Q: The target is an ATPase with chaperone activity from Betaproteobacteria, possibly just one domain of it.

Target sequence: MSESQSMPVPGSFLALYEHARHGPRVPMREIIERHEFCEDLAGMMREPARALLHEMGITESDVLERCHRGLLDPGSGLSRAEADWVVRRLAELLA

Starting nanobody, numbered sequentially along the chain: QVQLQESGGGLVQAGGSLRLSCAASGSITKIEFTGWYRQAPGKQRELLASIYSRGPNKYADSVKDRFTISRDNAKNTVYLQINSLKPEDTAVYYCNSLIREEGGDYYLYWGQGTQVTVSS

The predicted pose of the binder on its target:
Amino acid sequence: MSESQSMPVPGSFLALYEHARHGPRVPMREIIERHEFCEDLAGMMREPARALLHEMGITESDVLERCHRGLLDPGSGLSRAEADWVVRRLAELLA
Amino acid sequence: QVQLQESGGGLVQAGGSLRLSCAASGSITKIEFTGWYRQAPGKQRELLASIYSRGPNKYADSVKDRFTISRDNAKNTVYLQINSLKPEDTAVYYCNSLIREEGGDYYLYWGQGTQVTVSS
């Protein structure tokens, strides 16, 4: 495992894997990789979300819902749990 | 209703260059950002560069000296110029784009990937 990778995965992200029926265990490396992907995505969404908030005069919850609906589309490459997490993370980044 | 298609990959000798394209087609109101990623066998997908409708481009430290992201809004196409290629750059390169559609919703689309193989 590379020392350059972030080791701390937040408890909120780890919790996504606690709801599995406990079939095959998911390796920690995969959890780290999915967390990095989701964190990067939330970061990239920050400026578009801010622009929508200011340009359209809508609430933060409306912006987050619009992002959430799009991320739930199967083409996003996210599970529902991951899409939920990304939107919660985006909300934190907008605060 | 939107499709992203990567192109420009191929086999190239070390030290060479390629220009990868990410062309978006379909019902597009606005492309908010496009990210370029790569994934080598046995490795995680890594973000290389991102370009936004407004604001500065961003680059991973590992590639900032060699890669340049750019766009042609008239063609709904984002480019990744990859120079001074090394064997460790061998990977499938993917783009994704966050696209605003009519109604104000945002959708994340992925391309299918384009293979870059750098021979020593």

All structures and outcomes here are computed predictions, not measurements.

Is the nanobody's Y106T variant worth synthesizing if my goal is tighter binding?

A: Probably not; predicted binding looks unchanged. In CDR3, Y106 rests against target L52. With threonine the nanobody docks differently, and T106 touches target M28 and forms a backbone hydrogen bond with it. The starting design stays.

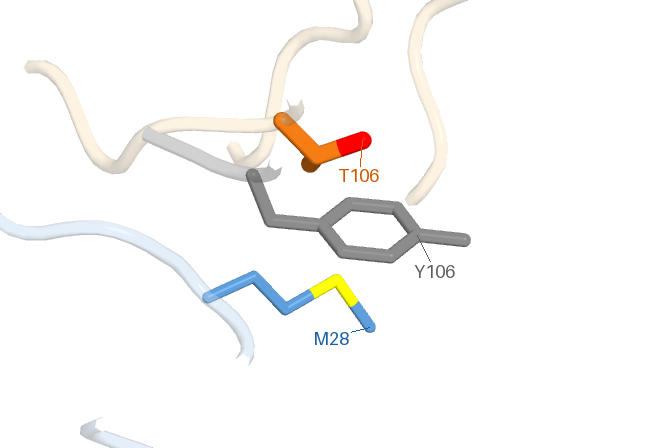
Y106T near target M28, with the old binder laid onto the new pose, the old side chain gray, the new one orange and target residues blue. Dashes in these pictures mark polar contacts in a single prediction; a bond that most other predictions lack is treated as absent in the text.

Q: Do K30R and F33T together sacrifice binding strength?

A: No, predicted strength improves, and both CDR1 mutations are kept. K30 has no steady partner, whereas R30 forms a salt bridge with target E55. F33 lies against target M44 and M45; the smaller T33 still touches M44 and hydrogen-bonds to its backbone. Binder Y52 also shifts from target M44 to E47, and binder R100 meets target L52. Either mutation could account for the gain.

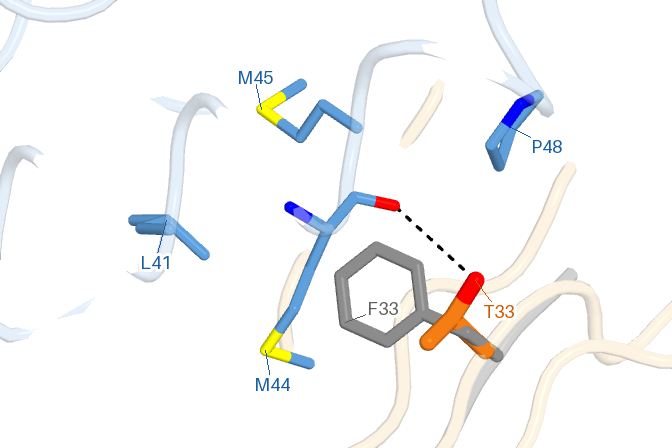
F33T with target L41, M44, M45 and P48.

Q: Should G103D be considered a downgrade from the best design so far?

A: No, it is a large predicted upgrade and is carried forward. In CDR3, G103 makes a backbone hydrogen bond to target R66. D103 has no lasting contact, and binder G104 now bonds to R66. The contacts do not explain so large a gain, though aspartate may shape the loop or suit the positive charge of target R66 and R69.

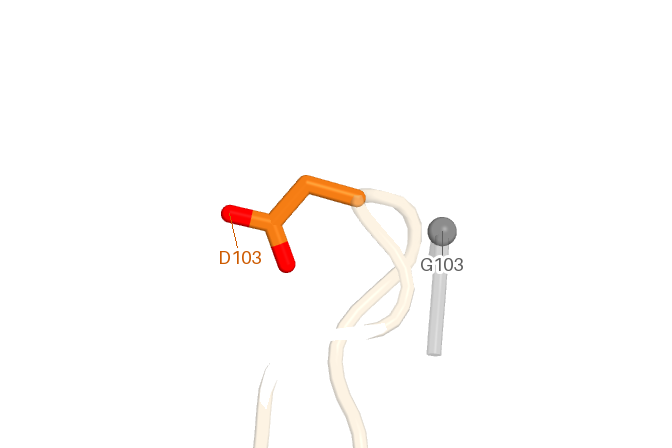
G103D, with no target residue close enough to be drawn.

Q: Does T33N lose or gain affinity relative to the best design so far?

A: It loses a great deal of predicted affinity, so T33 stays. Threonine touches target M44 and bonds to its backbone, while the asparagine variant has no reliable pose from which to read contacts. The more polar amide may be a poorer neighbor for methionine.

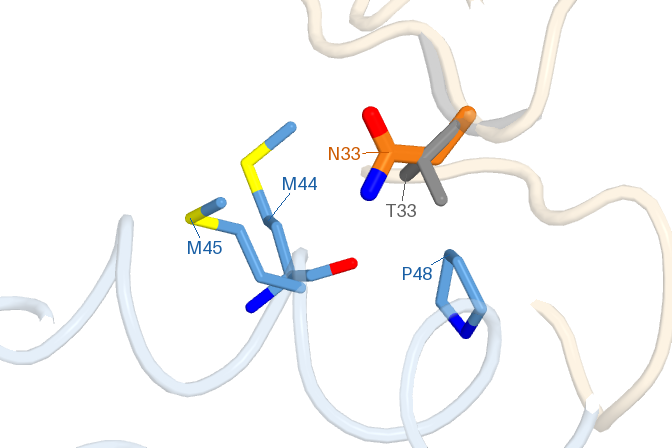
T33N laid onto the earlier design's pose, with target M44, M45 and P48.

Q: True or false: with R30K and T34M, the nanobody no longer binds as well as the best design so far.

A: True, it is predicted to bind far less well, and both CDR1 mutations are dropped. Lysine at 30 gives up the salt bridge to target E55. Position 34 only grazes target M44 with either side chain, but binder T33 loses its hydrogen bond to M44, and binder L47 and S50 lose touch with it. Both sites suffer, so neither mutation can be singled out.

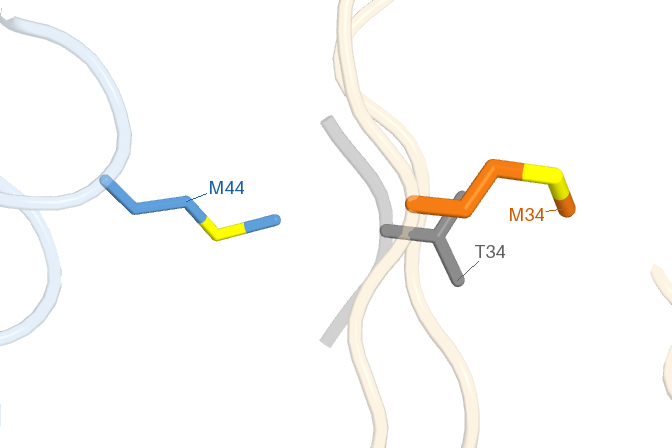
T34M with target M44.

Q: Is G104L worth synthesizing for tighter binding?

A: No, the prediction is that it binds worse, so G104 stays. The glycine's backbone hydrogen bond to target R66 gives way to leucine packing against R66. Binder D103 picks up a backbone bond there, while binder Y106 loses its own. A bulky side chain may disturb how this stretch of CDR3 settles.

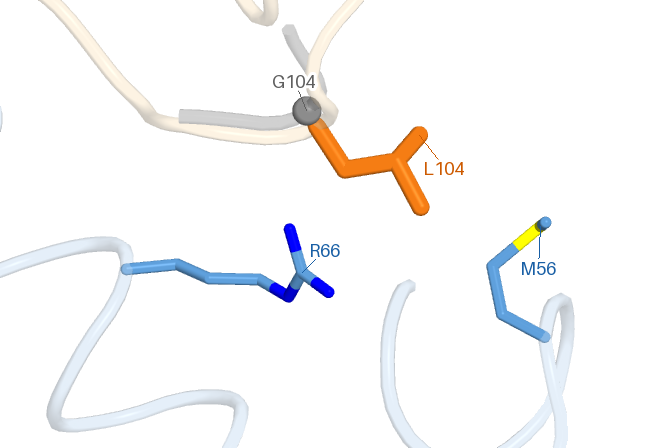
G104L with target M56 and R66.

Q: Does K58H sacrifice binding strength?

A: No, predicted strength is preserved, though the mutation is not adopted. In CDR2, K58 sits near the like-charged target R46, and H58 has no steady contact. Any repulsion there seems to cost little.

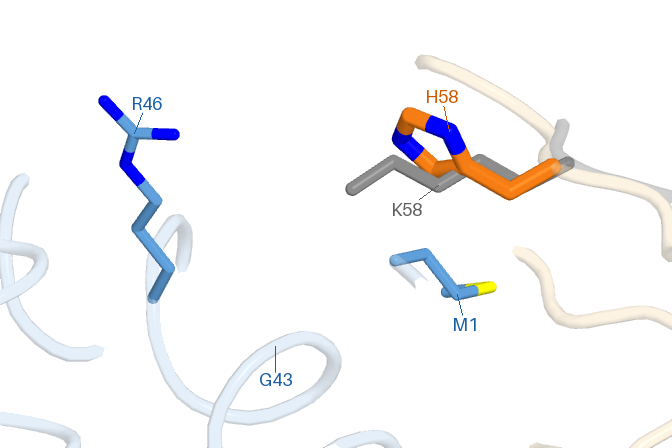
K58H with target M1, G43 and R46.

Q: Is the combination of Y52K and L98W a downgrade?

A: Yes, a large predicted downgrade, and neither is kept. Y52 in CDR2 lies against target E47 and P48 and bonds to the E47 backbone; K52 holds on to nothing. L98 in CDR3 sits against target M45 and P48, whereas W98 meets target L14 and M28 in a different pose. Losing the aromatic ring, crowding the leucine's site, or both may dislodge the nanobody.

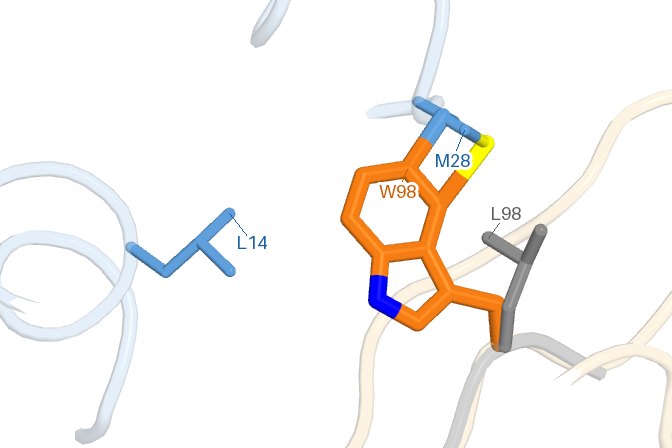
L98W with target L14 and M28, the old binder laid onto the new pose.

Q: Do L98I and R100Y together lose or gain affinity?

A: They lose predicted affinity, and both CDR3 mutations are set aside. I98 keeps contact with target M45 and exchanges P48 for M44. Y100 replaces the arginine's like-charge approach to target R66 with a hydrogen bond, but gives up the salt bridge to target E55. That bridge is a plausible cost, although the isoleucine may contribute.

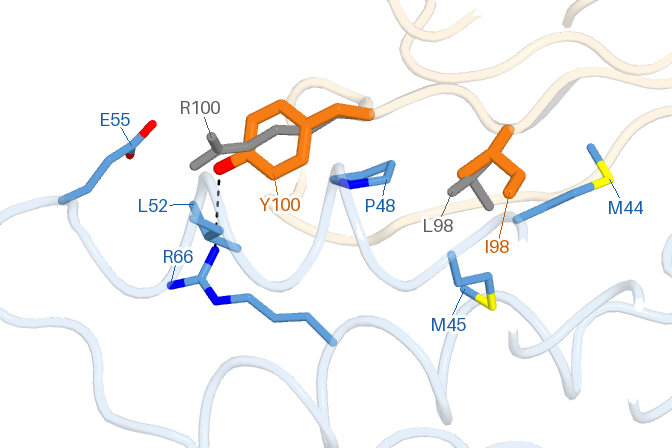
L98I and R100Y with target M44, M45, P48, L52, E55 and R66.

Q: True or false: with T33V, the nanobody binds less well than the best design so far.

A: False; it is expected to bind about as well, and T33 remains. Valine keeps the packing against target M44 but cannot hydrogen-bond to its backbone. Since valine resembles threonine in shape and asparagine does not, a small branched side chain seems to matter more than that bond.

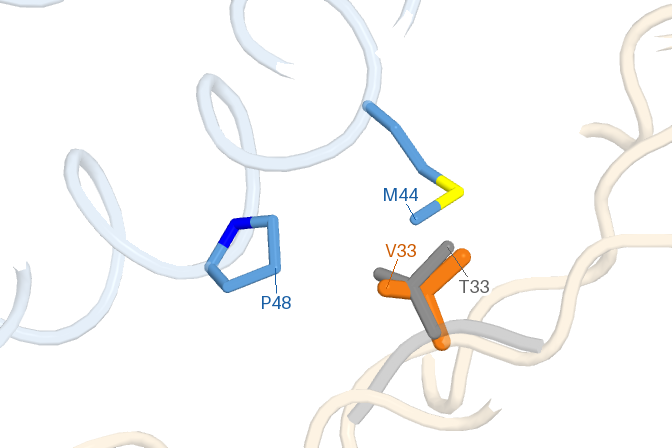
T33V with target M44 and P48.

Q: Is a variant with T33N and Y106F worth synthesizing?

A: No, it is predicted to bind worse, and neither is kept. Here N33 retains threonine's packing and hydrogen bond with target M44. Y106 touches target L52, R66 and C67 and makes a backbone bond with R66; F106 leaves R66 and adds target P48 and A49. T33N fares badly alone, so the loss need not come from phenylalanine.

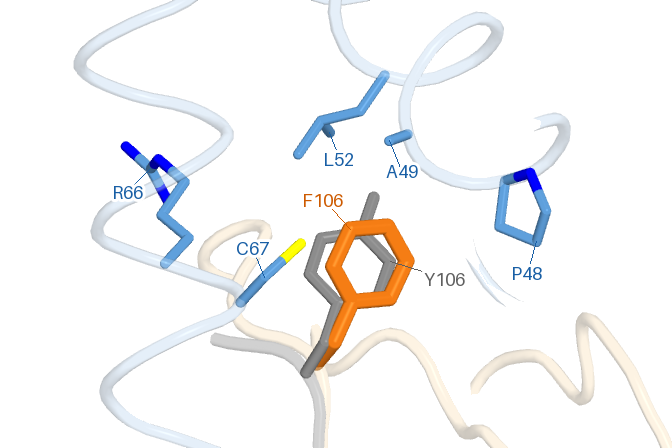
Y106F with target P48, A49, L52, R66 and C67.

Q: Do G35S and G104R sacrifice binding strength?

A: Yes, much of the predicted strength is sacrificed, and both glycines stay. G35 in CDR1 only brushes target M44, and G104 bonds to target R66 through its backbone. The variant cannot be placed with confidence. An added arginine could repel R66, or serine could crowd M44, but the effects cannot be separated.

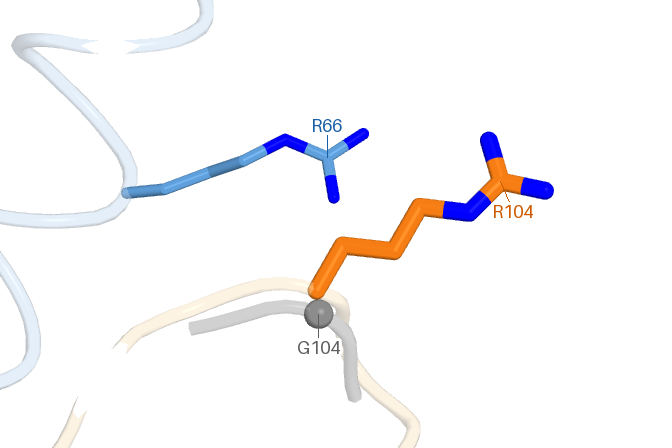
G104R laid onto the earlier design's pose, with target R66.

Q: Should Y106L be considered a downgrade?

A: No, it is a predicted upgrade and becomes the best design so far. Leucine gives up tyrosine's contacts with target L52, R66 and C67 and rests on target P48. Binder L98 shifts from target P48 to M44, binder R100 reaches target L52, and the backbone bond to target R66 passes from binder G104 to D103. A compact hydrophobic side chain may suit the proline ring while letting CDR3 settle better.

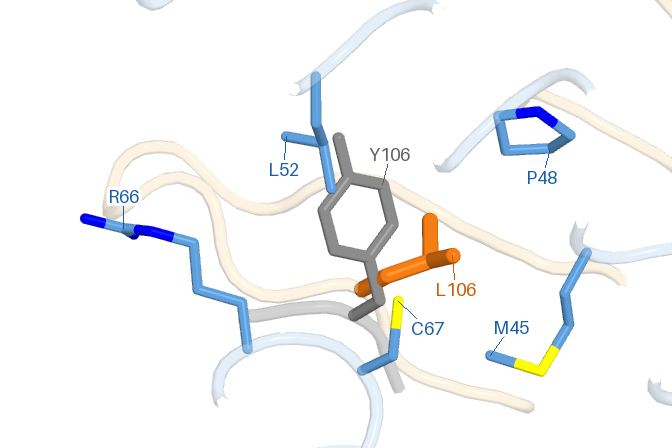
Y106L with target M45, P48, L52, R66 and C67.

Q: Does G104S lose or gain affinity?

A: Neither, by the prediction, so glycine stays. G104 now only skims target L52, M56 and R66, while S104 packs against M56. A small side chain seems to fit where leucine, in an earlier design, fares worse.

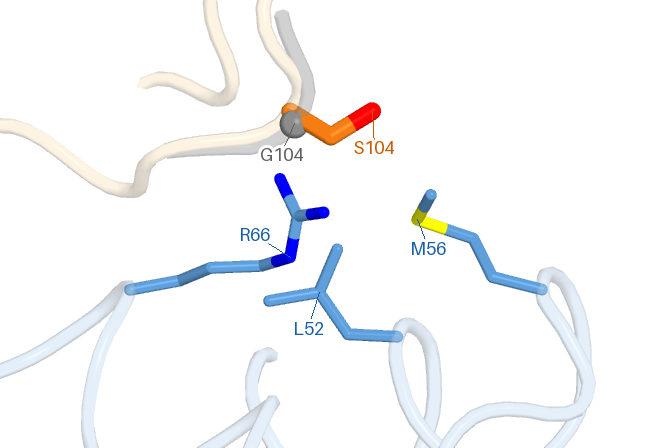
G104S with target L52, M56 and R66.

Q: True or false: with R30K and R100N, the nanobody no longer binds as well.

A: True, predicted binding is far weaker, and both arginines stay. Each forms a salt bridge with target E55, and neither replacement does. N100 also hardly reaches target L52, which R100 lies against, and binder D103 and D105 lose their hydrogen bond and salt bridge to target R66. This suggests that pairing with E55 matters, without showing which arginine matters more.

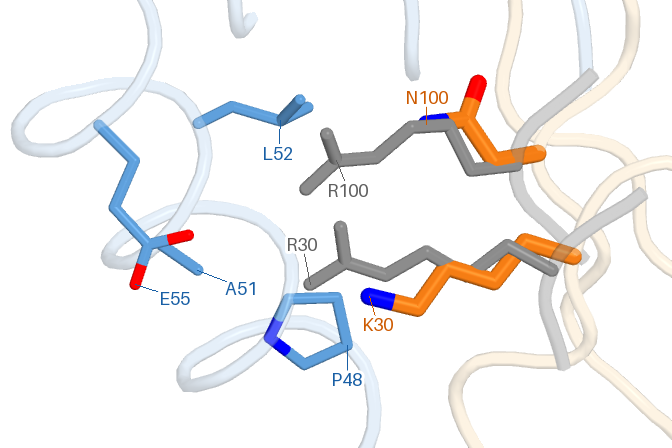
R100N and R30K with target P48, A51, L52 and E55.

Q: Is S50H worth synthesizing?

A: Probably not; predicted binding barely changes, so S50 stays. Both side chains at this CDR2 position touch target M44, and binder Y52 gains a bond to the target E47 backbone. There appears to be room for a ring, but little reward.

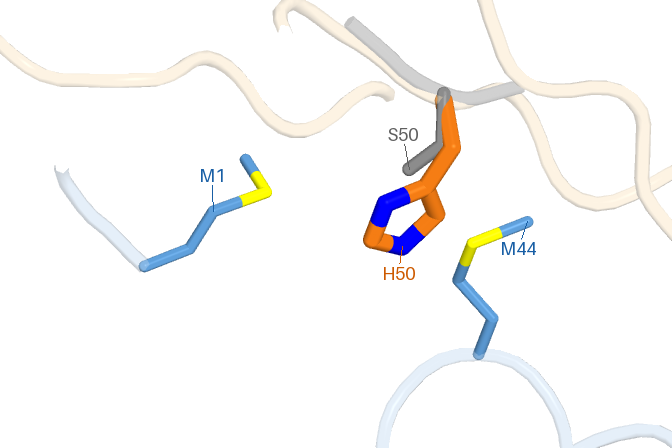
S50H with target M1 and M44.

Q: Does Y52W sacrifice binding strength?

A: No, predicted strength holds, and Y52 is retained. Tryptophan covers target E47 and P48 as tyrosine does, so either ring seems to serve. Binder K58 gains a salt bridge to E47 without evident benefit.

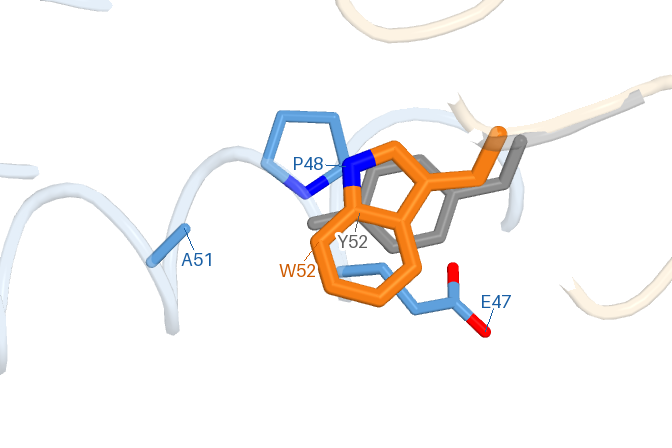
Y52W with target E47, P48 and A51.

Q: Which candidate is best overall?

A: The one carrying K30R, F33T, G103D and Y106L. It is predicted to bind far better than the starting design, and its modelled interface is confident.

Final sequence: QVQLQESGGGLVQAGGSLRLSCAASGSITRIETTGWYRQAPGKQRELLASIYSRGPNKYADSVKDRFTISRDNAKNTVYLQINSLKPEDTAVYYCNSLIREEDGDLYLYWGQGTQVTVSS

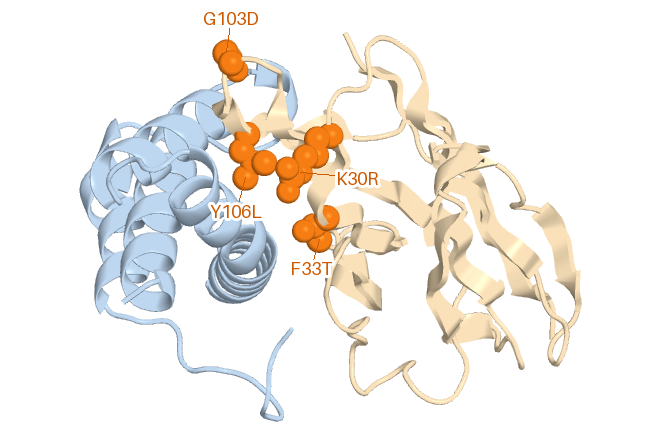
The final complex, with the target pale blue, the binder pale orange and the side chains that differ from the start as orange spheres.

Q: What does this target want from a binder?

A: The predictions favor close packing on the helical surface around target M44, M45 and P48, with complementary charges alongside. That means small, branched threonine or valine at binder position 33, an aromatic ring at 52, and leucines at 98 and 106.

Target E55 pairs with binder arginines 30, 54 and 100, and every candidate that replaces R30 or R100 fares worse, though always with another mutation present. Near target R66 and R69, the predictions favor an acidic CDR3: D105 forms the salt bridges, D103 helps for reasons that remain unclear, and position 104 does best with glycine or serine.

Binder Y37 and W110 on target F37, L47 on target D40 and M44, Y107 on target G70 and D73, and L108 on target L41 and S76 complete much of the interface, though no candidate varies them.

The predictions argue against asparagine at binder position 33, leucine at 104, and the pairs Y52K with L98W and G35S with G104R. They also show that an added contact alone is no assurance of a better design.